The surface this nanobody covers is a patch of helices and loops that mixes hydrophobic and charged side chains. It belongs to an antitoxin Xre/MbcA/ParS-like toxin-binding domain-containing protein from Paenibacillus.

Target sequence: MRDIYLKEFKPENWANMVQIYQERYAQVDPAIRAKVVESKIPKEIQIVLLPDMGEYLLTWMDRKVPALGNETPLDYLKSEEGTKALKAAILRMPR

Starting nanobody: EVQLVESGGGLVQPGGSLTLSCAASGSPISLYVMAWYRQAPGKKRELVAGIKLAGGTDYMDSVKGRFTISRDNAKNSVYLQMNSLRAEDTAVYYCAARELMARGYDYWGQGTLVTVSS

Modelled complex:
Amino acid sequence: MRDIYLKEFKPENWANMVQIYQERYAQVDPAIRAKVVESKIPKEIQIVLLPDMGEYLLTWMDRKVPALGNETPLDYLKSEEGTKALKAAILRMPR
Amino acid sequence: EVQLVESGGGLVQPGGSLTLSCAASGSPISLYVMAWYRQAPGKKRELVAGIKLAGGTDYMDSVKGRFTISRDNAKNSVYLQMNSLRAEDTAVYYCAARELMARGYDYWGQGTLVTVSS
């Protein structure tokens, strides 16, 4: 799964998604944002996921995810290539 | 892994109201995008309303303003408030759940019948 996502990753598409989510991220309850801001989750991933997931984002980062080949998002974040793959997987998420 | 049981269906006159409930067990609904679908006899099953993990909602056009989906994670339950019911709303209503990154809904209840008739 990682190699497929890594080949699909387009930085411009990710940047556009982050931009789309900026306003929604700013409207998230500040108490919830504060819990997540201190995490190891990259800021751009927080921006894109927190508006839809809320606090569950923290739990999800350590869950085995079928779409990630039953690896965790934290496993992906262990490398730069894994981080790009995770971003590509997030871009494929149904909205 | 999550089991869903709908309730609250029944016979109601046009213009009436019903509240459907979906009780979940086996997993917390906080892990899922939740939805109500419906299927009338001889018709395709259609998405009525969805609610995301953080509470964002979406509705099919014909029910906007009449139906409200909600979730209560503490009670592990999802609701559909149906107001101003019409004969066209007659269907079996299904509660469904999907994981955030899943492409489709993998968990379904057995359905509850709503009949809108004078």

All structures here are predicted, and each effect reflects a computed assessment of the interface rather than a measurement. Numbering is sequential along each chain, not an antibody scheme. Mutations are always in the binder, and each trial starts from the baseline, the best design so far.

## Trial 1: Met101→Trp

The starting design has no reliable pose, so the partners of Met101 in CDR3 are unknown. With Trp here, the binder is predicted to bind less readily. The pose remains uncertain and offers no explanation. Met stays.

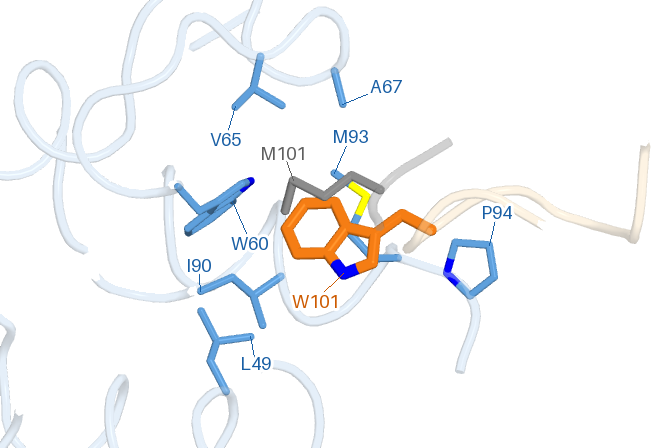
Met101→Trp, with the old side chain gray, the new one orange, and target residues including Trp60, Val65 and Met93 blue. Here and below, any dashes link polar atoms that lie close in one sampled model; a bond that most other predictions lack is treated as absent in the text.

## Trial 2: Arg98→His

Arg98, also in CDR3, likewise has no assignable contacts. The His variant underperforms the baseline in predicted binding. It cannot be placed confidently either, and Arg stays.

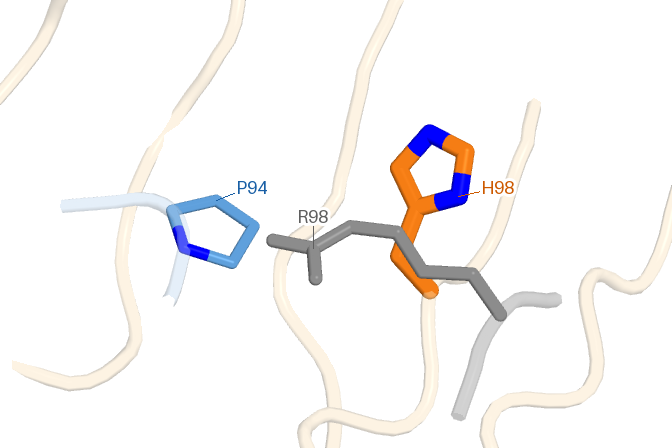
Arg98→His beside target Pro94.

## Trial 3: Gly104→Glu

Gly104 lies further along CDR3, its surroundings equally uncertain. With Glu in place, predicted binding is enhanced, and this becomes the baseline. Glu104 makes no consistent target contact, so the benefit may be indirect, perhaps from restraining a flexible loop.

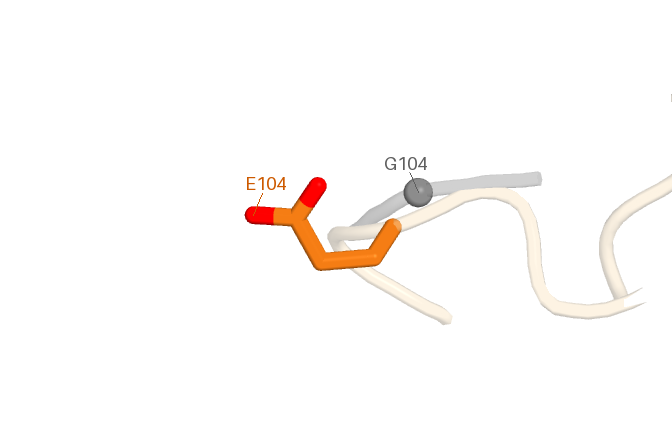
Gly104→Glu, with no target residue near enough to draw.

## Trial 4: Leu100→Pro

Leu100 in CDR3 rests against target Met53 and Met93. Pro makes the binder far superior to the baseline in modelled binding and is carried forward. Of those two partners it keeps only Met53. Proline restricts the backbone, so it plausibly holds the loop in a shape that suits the site.

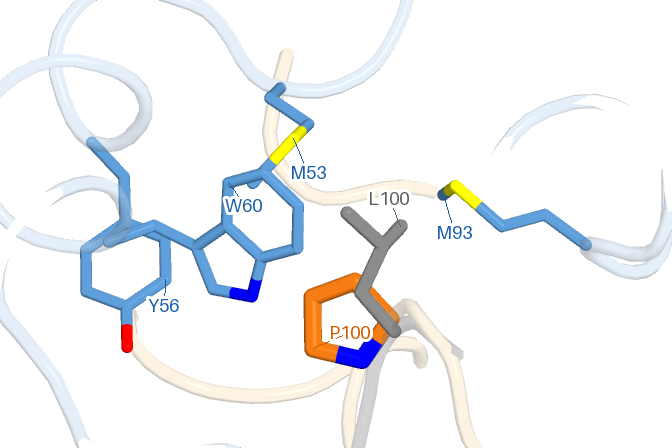
Leu100→Pro with target Met53, Tyr56, Trp60 and Met93.

## Trial 5: Arg98→Phe

In the current baseline, Arg98 lies against target Pro94. Once Phe is introduced, the predicted interaction weakens sharply, so Arg stays. Phe still meets Pro94, but binder Lys52 loses its hydrogen bond to the backbone of target Arg95. A flexible, positive side chain may suit the target's C-terminal end better than a ring.

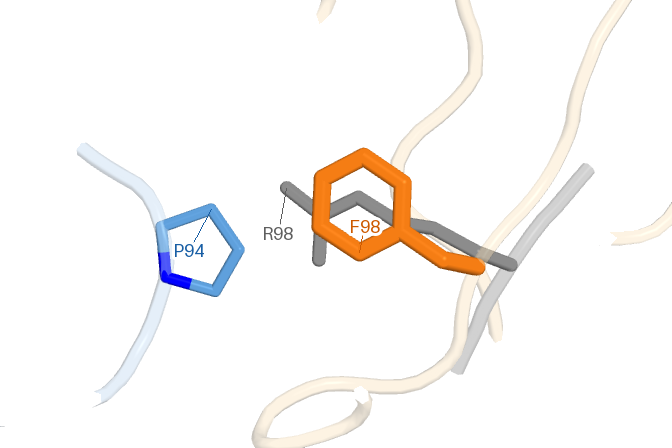
Arg98→Phe beside target Pro94.

## Trial 6: Ala102→Phe

Ala102 in CDR3 only grazes target Pro94. With Phe, computed binding goes down steeply, and Ala stays. The ring reaches target Pro66 and Ala67, but binder Met101 loses target Val65 and Leu68, and binder Leu53 loses a backbone hydrogen bond with target Asp52. The added bulk probably displaces its neighbours.

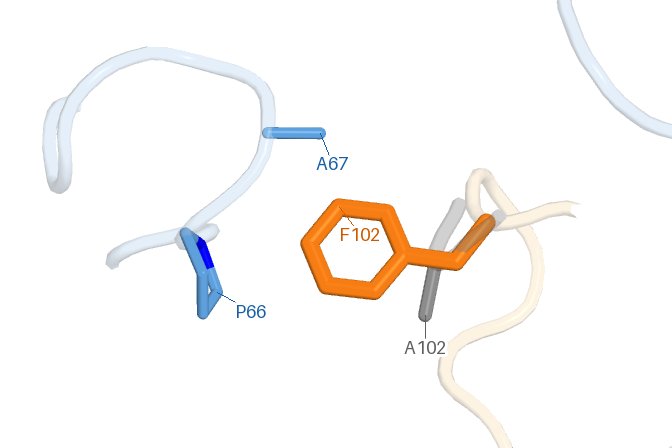
Ala102→Phe with target Pro66 and Ala67.

## Trial 7: Ala102→Lys

The same alanine, at the edge of target Pro94, becomes Lys. The binder is now expected to bind much less readily, so Ala stays again. Lys hardly engages the target, while contacts shift elsewhere: binder Arg98 leaves target Pro94 and replaces binder Lys52 in bonding to the backbone of target Arg95. Both substitutions suggest that this position needs a small residue.

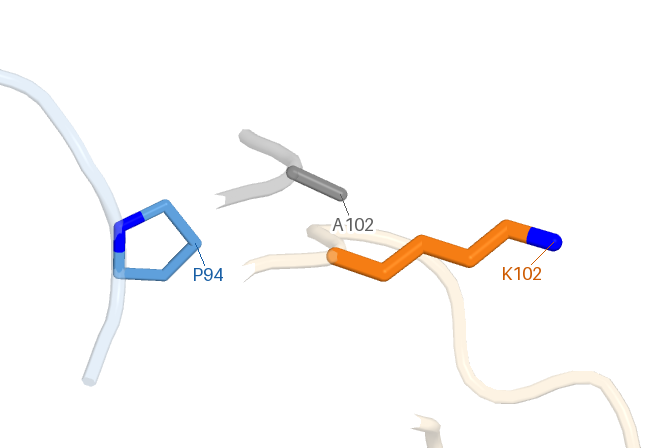
Ala102→Lys beside target Pro94.

## Trial 8: Met101→Pro and Arg103→Asp

Met101 sits in a hydrophobic pocket formed by target Trp60, Val65, Ala67, Leu68, Ala89, Ile90 and Met93. Binder Arg103 is near the similarly charged target Arg92. The double variant falls far short of the baseline in predicted binding and is dropped.

No reliable pose remains. Asp could in principle relieve the repulsion, while Pro would probably leave the pocket underfilled, but their effects cannot be separated here.

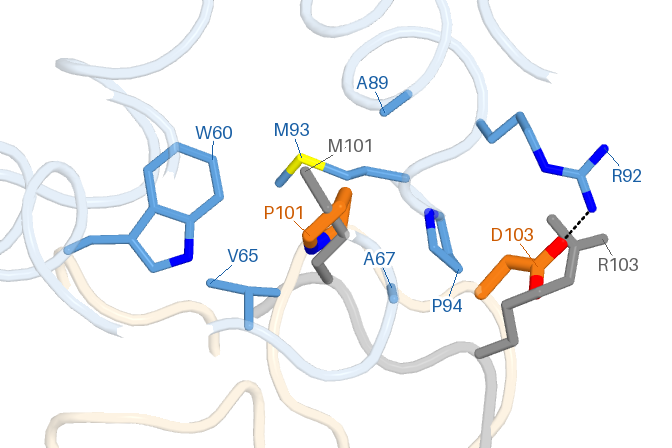
Met101→Pro and Arg103→Asp with target residues including Trp60, Val65, Arg92 and Met93.

## Trial 9: Leu31→Glu and Leu53→Pro

Leu31 in CDR1 touches target Tyr56. Leu53 in CDR2 touches target Met53 and Tyr56 and shares a backbone hydrogen bond with target Asp52. With both mutations applied, predicted binding is enhanced, and both join the baseline.

Glu31 keeps its contact and adds a salt bridge with target Arg63. Pro53 retains only target Met53, while binder Pro100 picks up target Tyr56. The charge pair or a stiffer CDR2 could be responsible, as neither mutation is tested alone.

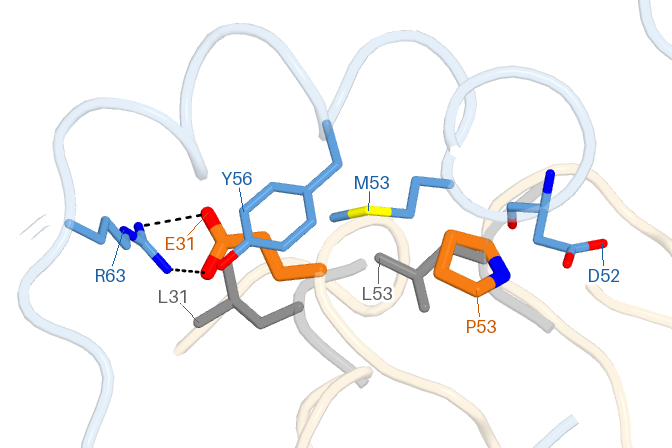
Leu31→Glu and Leu53→Pro with target Asp52, Met53, Tyr56 and Arg63.

## Trial 10: Ala54→Gly

Ala54 in CDR2 leans on target Asp52, and their backbones share a hydrogen bond. Gly leaves the binder about on par with the baseline in modelled binding, so Ala is retained. The hydrogen bond survives without the packing, suggesting that the methyl group adds little.

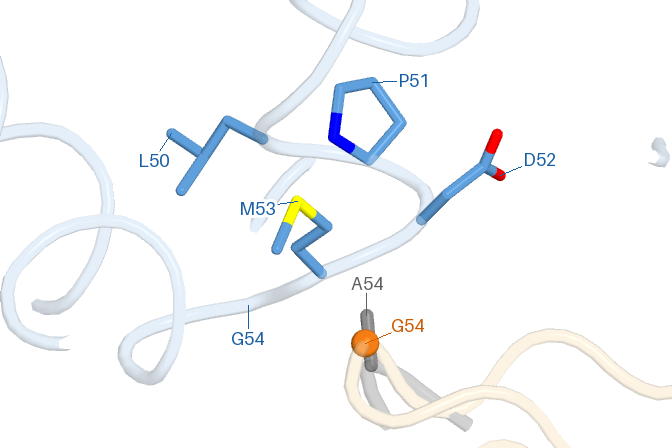
Ala54→Gly with target Leu50 through Gly54.

## Trial 11: Arg98→Trp

Arg98 still rests on target Pro94. Once Trp is introduced, the computed interaction weakens greatly, and Arg stays. There is no trustworthy pose to inspect, but His, Phe and Trp together suggest that rings are poor substitutes here.

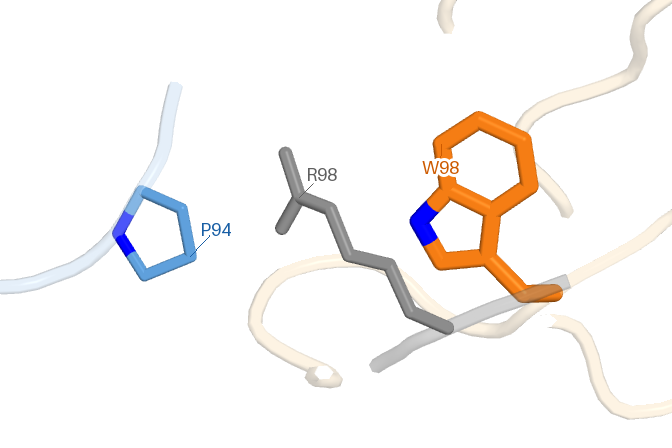
Arg98→Trp beside target Pro94.

## Trial 12: Met101→Ile

Met101 spans the target pocket from Trp60 and Val65 to Ala89 and Ile90. With Ile, predicted binding goes down, so Met stays. Ile keeps most of the pocket contacts but loses target Ala89 and Ile90, probably because its branched side chain has less reach.

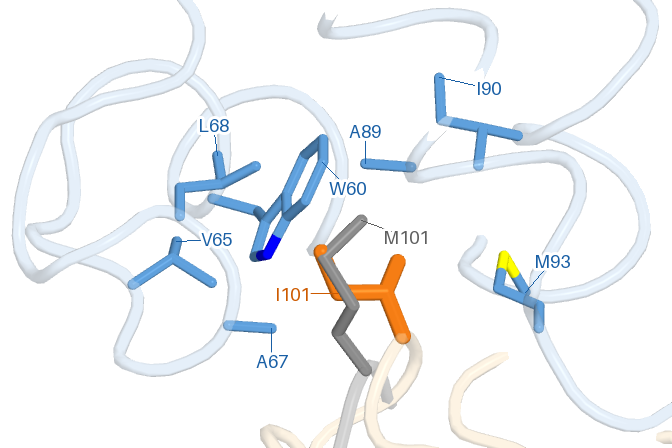
Met101→Ile with target residues including Trp60, Leu68, Ala89 and Ile90.

## Trial 13: Lys52→Thr

Binder Lys52 in CDR2 packs against target Asp52 and forms a salt bridge with it, though it also lies near the positive target Arg24. With Thr, the binder is predicted to bind less readily, and Lys stays. Thr still touches the aspartate and hydrogen bonds to its backbone. The salt bridge seems to be worth more than that bond and any relief from repulsion.

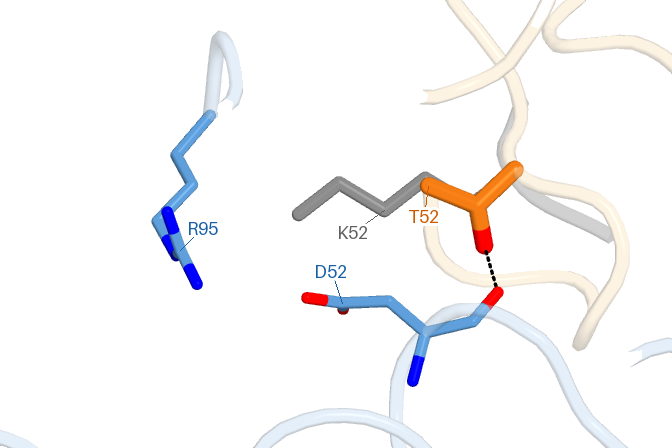
Lys52→Thr with target Asp52 and Arg95.

## Trial 14: Ala54→Ser and Pro100→Leu

Ala54 contacts target Asp52, while Pro100 lies on target Met53 and Tyr56. This variant underperforms the baseline in computed binding, and neither mutation is kept.

Ser adds hydrogen bonds to the backbone of target Pro51 and Asp52, and Leu keeps proline's partners, but binder Met101 loses target Val65. Given trial 4, removing the proline is the likelier cause, although the effect of Ser alone is unknown.

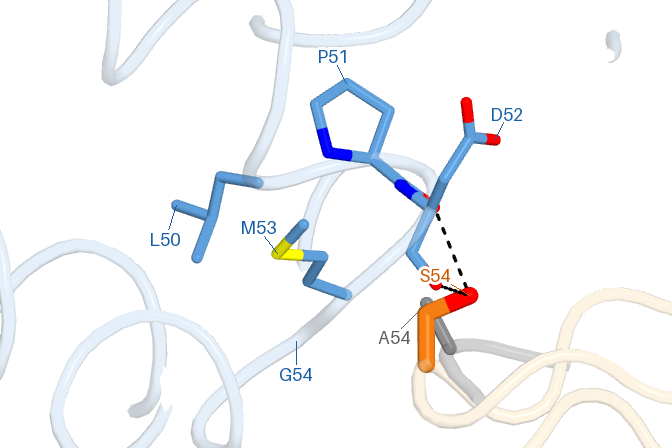
Ala54→Ser with target Leu50 through Gly54.

## Trial 15: Glu99→Tyr

Glu99 in CDR3 just brushes target Pro66. With Tyr in place, expected binding is greatly reduced, so Glu stays. Tyr meets target Tyr56 and Arg63, but binder Arg98 loses target Pro94, and binder Met101 trades target Val65 and Ala67 for Leu49. Accommodating the ring apparently unseats the loop.

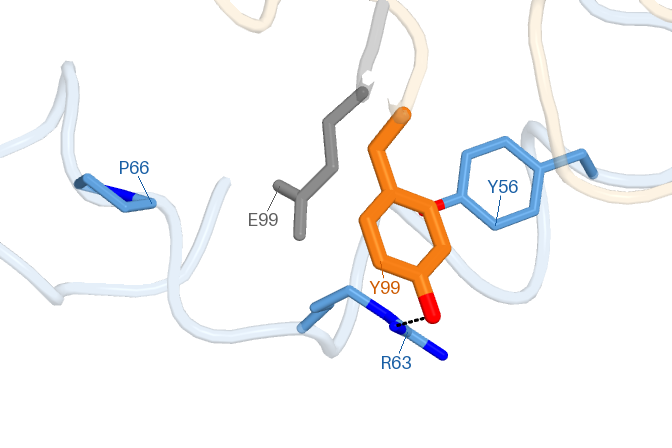
Glu99→Tyr with target Tyr56, Arg63 and Pro66.

## Trial 16: Pro53→Phe

Binder Pro53 touches only target Met53. Phe makes the binder far inferior to the baseline in predicted binding, and Pro stays. Phe adds contacts with target Asp52 and Tyr56 and restores the backbone hydrogen bond. However, binder Ala54 and Pro100 lose their respective packing against those two residues, so the ring may be crowding them out.

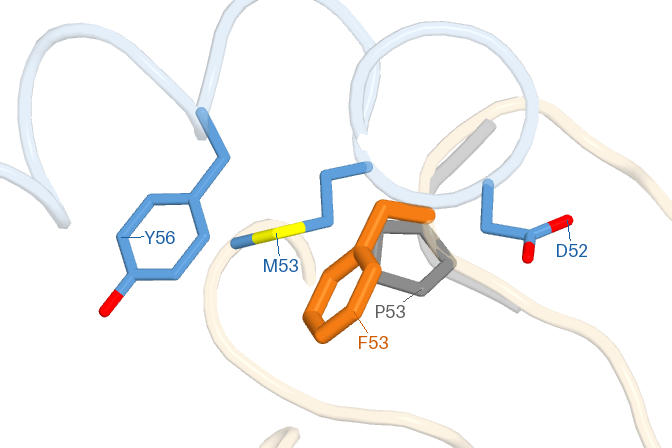
Pro53→Phe with target Asp52, Met53 and Tyr56.

## Trial 17: Met101→Phe

Met101 contacts both the helix and loop sides of the target pocket. Once Phe is introduced, the modelled interaction weakens markedly, and Met stays. Phe touches only target Trp60 and Met93, and binder Arg98 loses target Pro94. A rigid ring probably cannot follow the path that methionine takes.

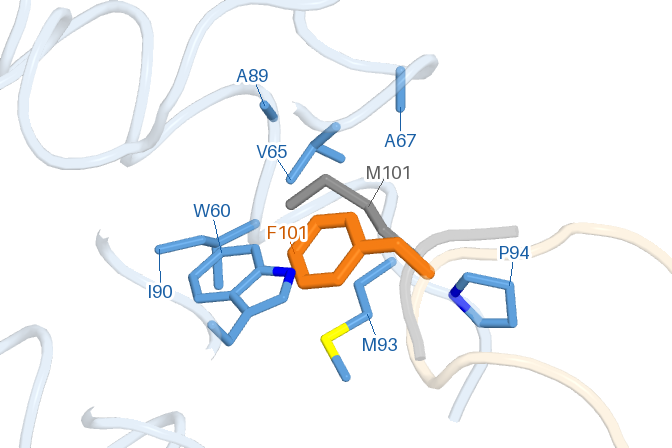
Met101→Phe with target residues including Trp60, Val65, Ile90 and Met93.

## What the predictions favor

The best design is the one from trial 9, which carries Leu31→Glu, Leu53→Pro, Leu100→Pro and Gly104→Glu. It has a confidently modelled interface and is predicted to bind far better than the start.

Final sequence: EVQLVESGGGLVQPGGSLTLSCAASGSPISEYVMAWYRQAPGKKRELVAGIKPAGGTDYMDSVKGRFTISRDNAKNSVYLQMNSLRAEDTAVYYCAAREPMAREYDYWGQGTLVTVSS

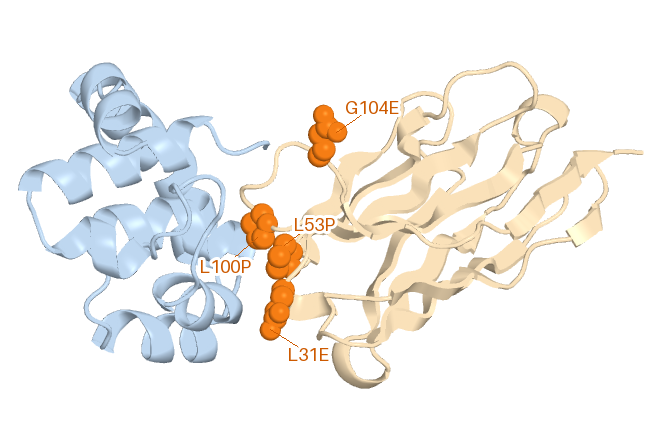
The final complex, with the target pale blue, the binder pale orange, and side chains that differ from the start as orange spheres.

The predictions favor a long, flexible hydrophobic side chain at binder position 101, where Met fills the pocket around target Trp60 better than Ile or Phe. Beside it, they favor Pro100 against target Met53 and Tyr56, a small residue at 102, and Arg98 on target Pro94. Glu is preferred to Gly at 104 despite making no steady contact.

Outside CDR3, the preferred design matches charges, pairing binder Lys52 with target Asp52 and binder Glu31 with target Arg63, although Glu31 is only assessed together with Pro53. Binder position 54 contributes a backbone hydrogen bond that either Ala or Gly can supply.

The main thing to avoid is added bulk: aromatic rings at binder positions 53, 98, 99, 101 and 102 all lower predicted binding, as does Lys at 102. Several of these gain contacts of their own while disturbing others, so check what a mutation does to the rest of the interface, especially the seating of Met101.